Side-chain substitutions in a minibinder for RsfS

A tryptophan on a strand of the bacterial ribosomal silencing factor RsfS sits amid the site considered here, surrounded by other aromatic residues, leucines and a few polar side chains. A helical minibinder of 68 residues is modelled against this surface. All structures and binding outcomes below are predicted by computation, not measured in a laboratory.

Target sequence: MTQPKKKTALSGGIGSVSEKKPMDSKSKAFLCAEEADKLKAADVVLLEVSKYSSFADYFVICSGKSGRQVQGIADSIERSLKEAGIRPLGVEGLREGQWVLMDYGDVIVHVFYEPVRFFYDLESLWSEAETVRWNERSDRADAVKAEEFL

Starting binder: VEELKELVEMLKEMVEDLKEELADLKAQGNLDNYTAQLLTIIKIMLVENKIEKVKRRIARLEAEIAAQ

Each trial makes one or more substitutions in the template, meaning the best binder so far.

Problem 1. Binder E21, in helix 1, hydrogen bonds to target Y120. Does E21L make the predicted association less stable?

Solution. No, it becomes more stable, and E21L enters the template. L21 and binder L18 now rest against target F119, while binder V47 meets target Y120 and binder L39 meets target E92. Leucine probably suits this aromatic patch better than a charged group does.

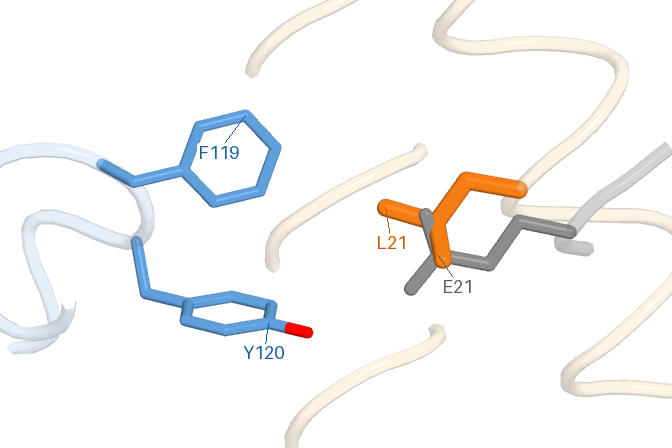
E21L beside target F119 and Y120, with the old side chain gray, the new one orange and target residues blue. These views use one predicted model apiece and draw its polar contacts as dashes; the description keeps to bonds found in a majority of the models.

Problem 2. Binder T35, in helix 2, lies against target G90, V91 and E92. In what direction, if any, does T35Y move predicted binding?

Solution. Sharply downward, so T35 stays. The variant cannot be placed reliably on the target. A large ring may not fit so close to the strand.

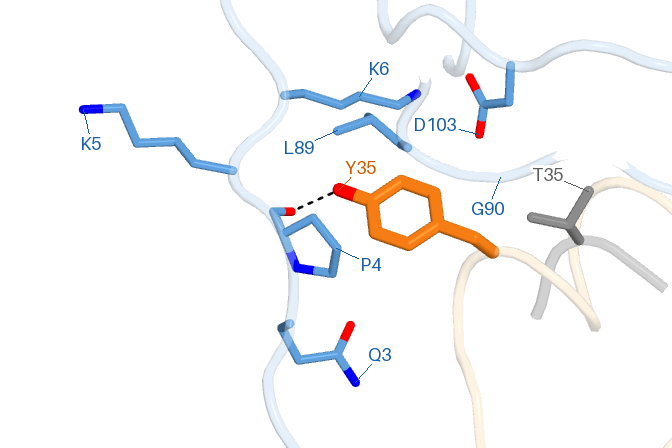
T35Y with target residues including L89, G90 and D103.

Problem 3. Binder L39, in helix 2, touches target E92, W99 and L101. How does L39I compare with the template in predicted affinity?

Solution. It falls far short and is dropped. Isoleucine keeps the same partners, and although binder V47 loses target Y120, hydrogen bonds appear elsewhere. The contacts leave the large loss unexplained, though branching near the backbone may spoil the fit.

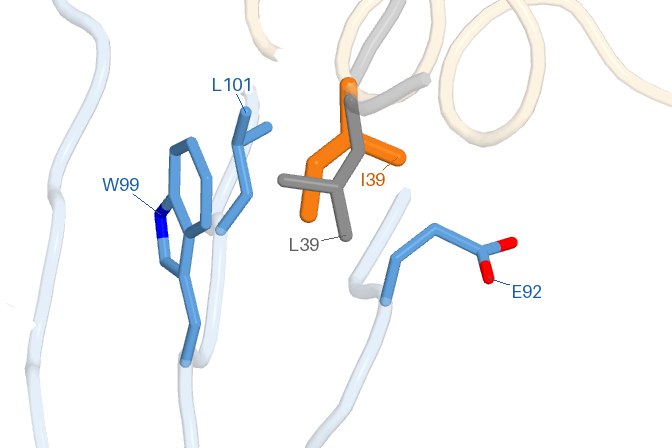
L39I with target E92, W99 and L101.

Problem 4. Binder L18, in helix 1, leans on target F119. Is L18F expected to make a weaker binder?

Solution. Not weaker, just equivalent, so L18 remains. Phenylalanine also reaches F119, suggesting that either hydrophobic side chain serves, although binder V47 and N49 lose their links to target Y120 and S124, respectively.

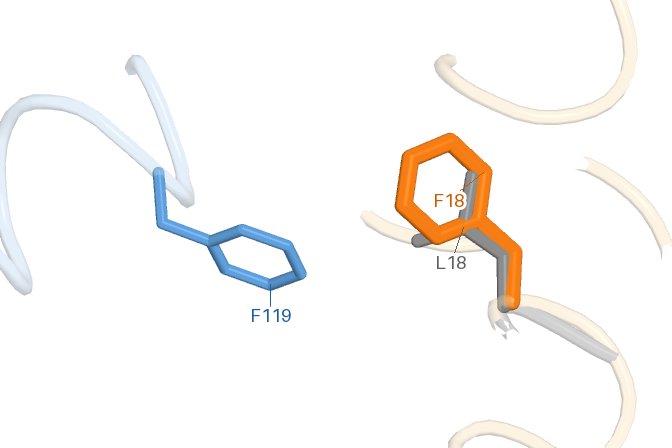
L18F beside target F119.

Problem 5. Binder V47, in helix 2, contacts target Y120. Does V47A destabilize the modelled complex?

Solution. Yes, greatly, and valine is retained. Alanine makes no lasting target contact, and binder L18 and L21 both leave target F119. Valine may help seat both helices against the aromatic patch.

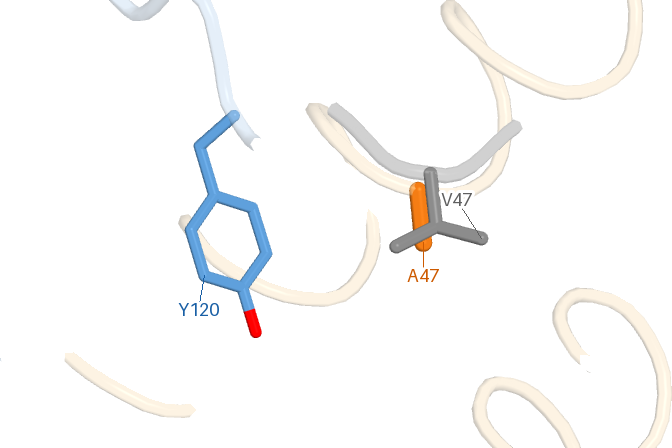
V47A beside target Y120.

Problem 6. Binder L11, in helix 1, has no persistent target contact. Which way, if any, does L11Y shift computed binding?

Solution. It stays put, as does the template. Binder M45 gains target F55, but the tyrosine finds no steady partner, probably because it lies outside the interface.

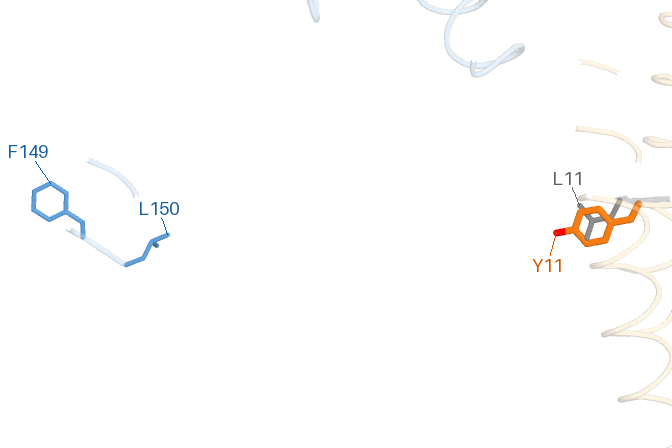
L11Y with target F149 and L150.

Problem 7. Binder L7, also in helix 1, lacks a regular target partner. How does the predicted affinity of L7F compare with the template's?

Solution. It matches closely and is not adopted. Phenylalanine stays clear of the target too, which may explain the tie, even though binder N49 loses its hydrogen bond to target S124.

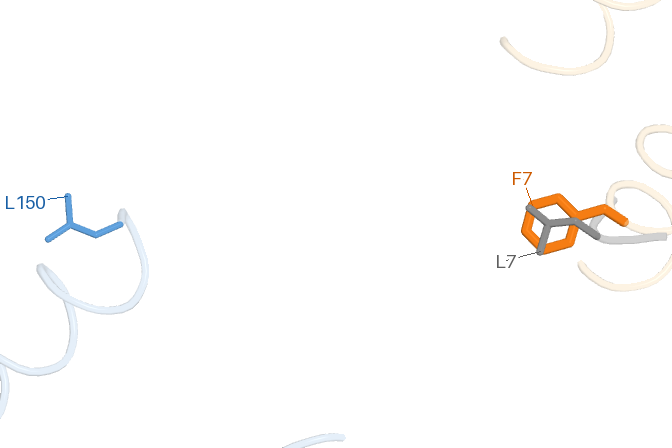
L7F with target L150.

Problem 8. Binder R57, in helix 2, grazes target E148 and L150. Does R57N weaken predicted binding?

Solution. No, it is about equal, and R57 stays. Asparagine has no stable target contact, so the brush with the target's tail seems to contribute little.

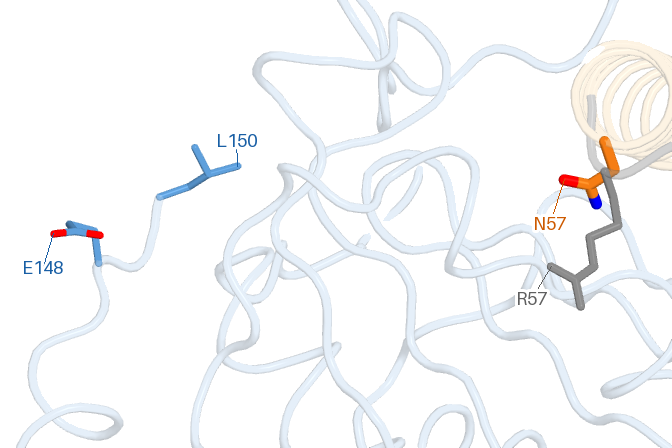
R57N with target E148 and L150.

Problem 9. Binder L46, in helix 2, nestles among target W99, Y120, L122 and L125. Does L46W make the modelled association less stable?

Solution. Yes, and the substitution is set aside. Tryptophan touches target F119, Y120 and L125 and hydrogen bonds to the Y120 backbone, but gives up W99 and L122. Binder L18 and L21 also lose F119, suggesting that the bulky ring displaces its neighbors.

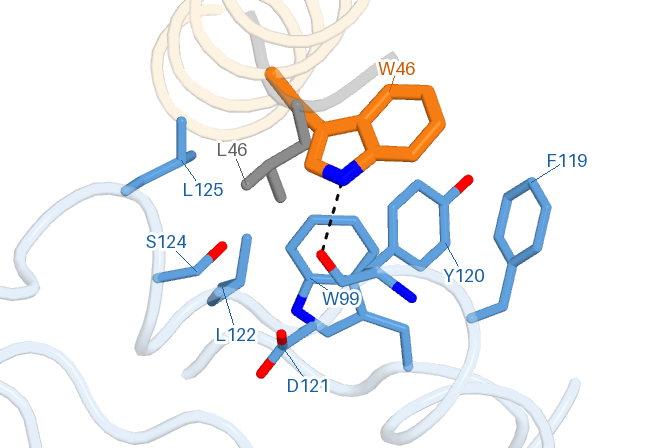
L46W with target residues including W99, F119, Y120 and L125.

Problem 10. Binder L46 thus still meets target W99, Y120, L122 and L125. In what direction, if any, does L46A move predicted binding?

Solution. Upward, and L46A joins the template. Alanine touches only target Y120, while binder L38 gains target I108 and binder L39 loses target E92. Since alanine beats leucine and leucine beats tryptophan, a small residue probably lets the helix settle more comfortably, despite having fewer partners.

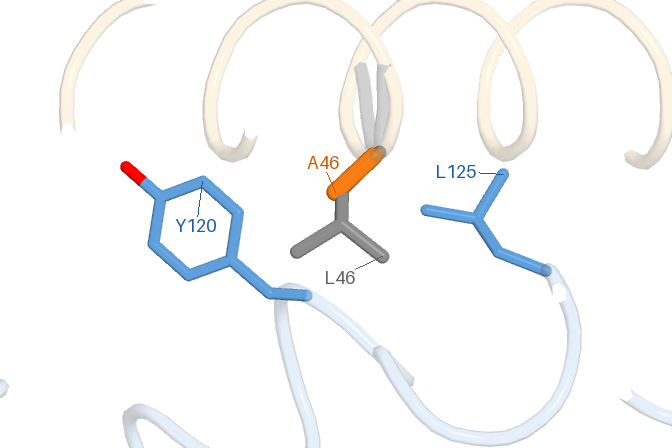
L46A with target Y120 and L125, the old binder laid onto the new pose.

Problem 11. Binder L31, in the loop, has no steady target contact, and Y34, in helix 2, only skims target D103. How does L31N with Y34E compare with the template in expected affinity?

Solution. It is a close match, and neither substitution is kept. Neither new residue engages the target, and binder L38 loses target I108. Both positions appear peripheral with these side chains.

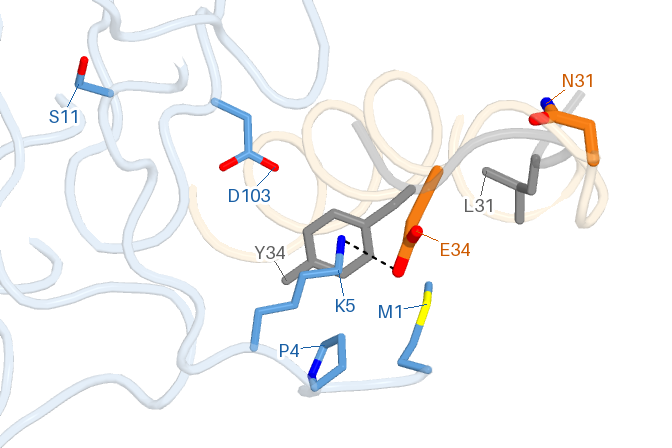
Y34E and L31N with target residues including K5 and D103.

Problem 12. In helix 2, binder I42 touches target F55, W99 and L122, while binder N49 hydrogen bonds to target S124 and touches L125. Are I42V and N49H together predicted to give a weaker binder?

Solution. Yes, much weaker, so the template stands. V42 keeps its partners and adds target W126, and H49 bonds to the S124 backbone while touching S124 and L125. However, binder L18 and L21 lose target F119. That may account for the decline, but this trial cannot assign it to either substitution.

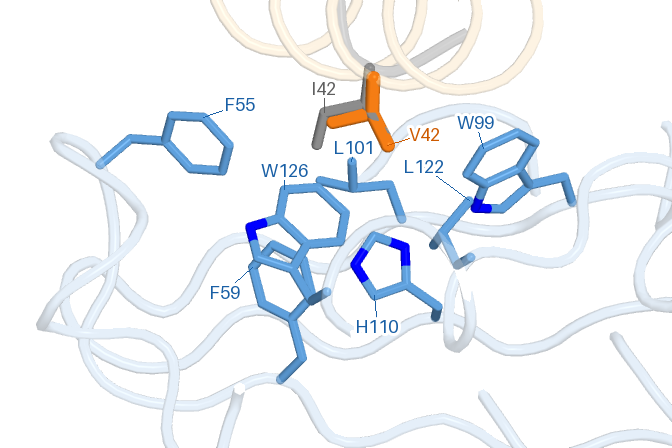
I42V with target residues including F55, W99, L122 and W126.

Problem 13. In helix 2, binder Y34 brushes target D103, and binder K43 lies along target W99 and Y120. Does Y34R with K43I lower the computed stability of the complex?

Solution. Yes, by a wide margin, and both are discarded. R34 forms a salt bridge with target D103, touches L89 and hydrogen bonds to the F55 and G105 backbones. I43 keeps only W99, while binder L21, L38 and M45 lose target F119, L101 and L125, respectively. The lost packing plausibly outweighs the polar gains, though neither substitution is tested alone.

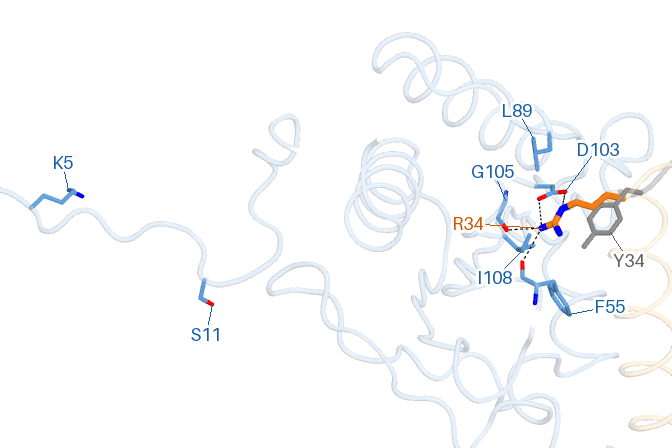
Y34R with target residues including F55, L89, D103 and G105.

Problem 14. Binder M14, in helix 1, has no lasting target contact, while binder N49 bonds to target S124 and rests on L125. Which way, if any, does M14F with N49H move predicted binding?

Solution. Upward, and both enter the template. F14 lightly touches target F119. H49 lies against S124 and L125 and hydrogen bonds to both the backbone and side chain of S124, while binder I42 gains target W126. The fuller hold on S124 may help, but histidine also features in the losing pair of trial 12, so credit goes to the combination.

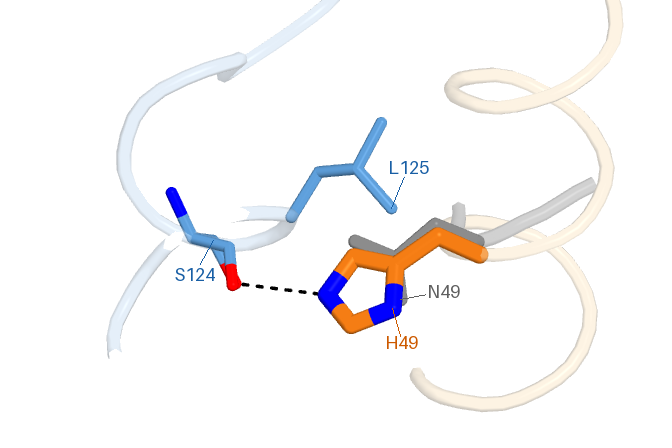
N49H with target S124 and L125.

Problem 15. Binder I42 now contacts target W99, L122 and W126. How does I42L compare with the template in modelled affinity?

Solution. They are about level, and I42 remains. Leucine touches target F55 and W99, while binder I41 loses F55 and binder K53 loses its bond to target S124. An equally large hydrophobic side chain seems to fill this space comparably.

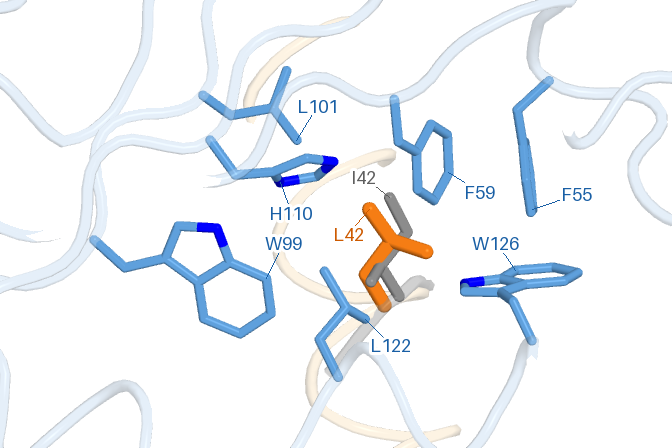
I42L with target residues including F55, W99, L122 and W126.

Problem 16. Binder N33, in the loop, hydrogen bonds to target E92, and binder H49 engages target S124 and L125. Is N33K with H49I expected to weaken binding?

Solution. Yes, severely, so neither is carried forward. K33 forms a salt bridge with E92 and bonds to the backbone of target V91, but I49 retains only L125, and binder I42 loses target L122 and W126. Isoleucine's side chain cannot hydrogen bond to S124, a plausible cost, although K33 may also contribute.

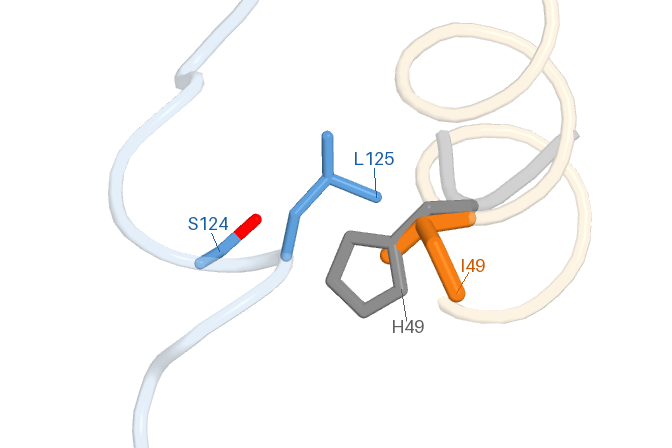
H49I with target S124 and L125.

The best design overall carries M14F, E21L, L46A and N49H, and is predicted to bind far better than the start, with a confidently modelled interface.

Final binder: VEELKELVEMLKEFVEDLKELLADLKAQGNLDNYTAQLLTIIKIMAVEHKIEKVKRRIARLEAEIAAQ

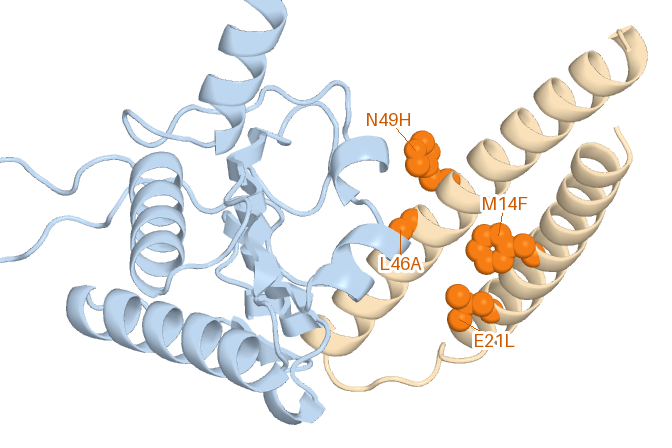
The final complex, with the target pale blue, the binder pale orange and side chains that differ from the start as orange spheres.

The predictions favor a hydrophobic face on helix 2, with binder L38, L39, I41, I42 and M45 covering the target around F55, W99, L101 and W126. Position 39 prefers leucine to isoleucine, whereas 42 accepts either. Target F119 and Y120 are best served by binder leucine at 21, leucine or phenylalanine at 18, valine at 47 and a small alanine at 46, with K43 alongside. At the polar edges, the favored design pairs binder N33 with target E92, binder K53 with target D121, and binder H49, introduced together with F14, with target S124.

The predictions argue against large rings at binder positions 35 and 46, against trimming V47, and against trading established packing for new polar contacts.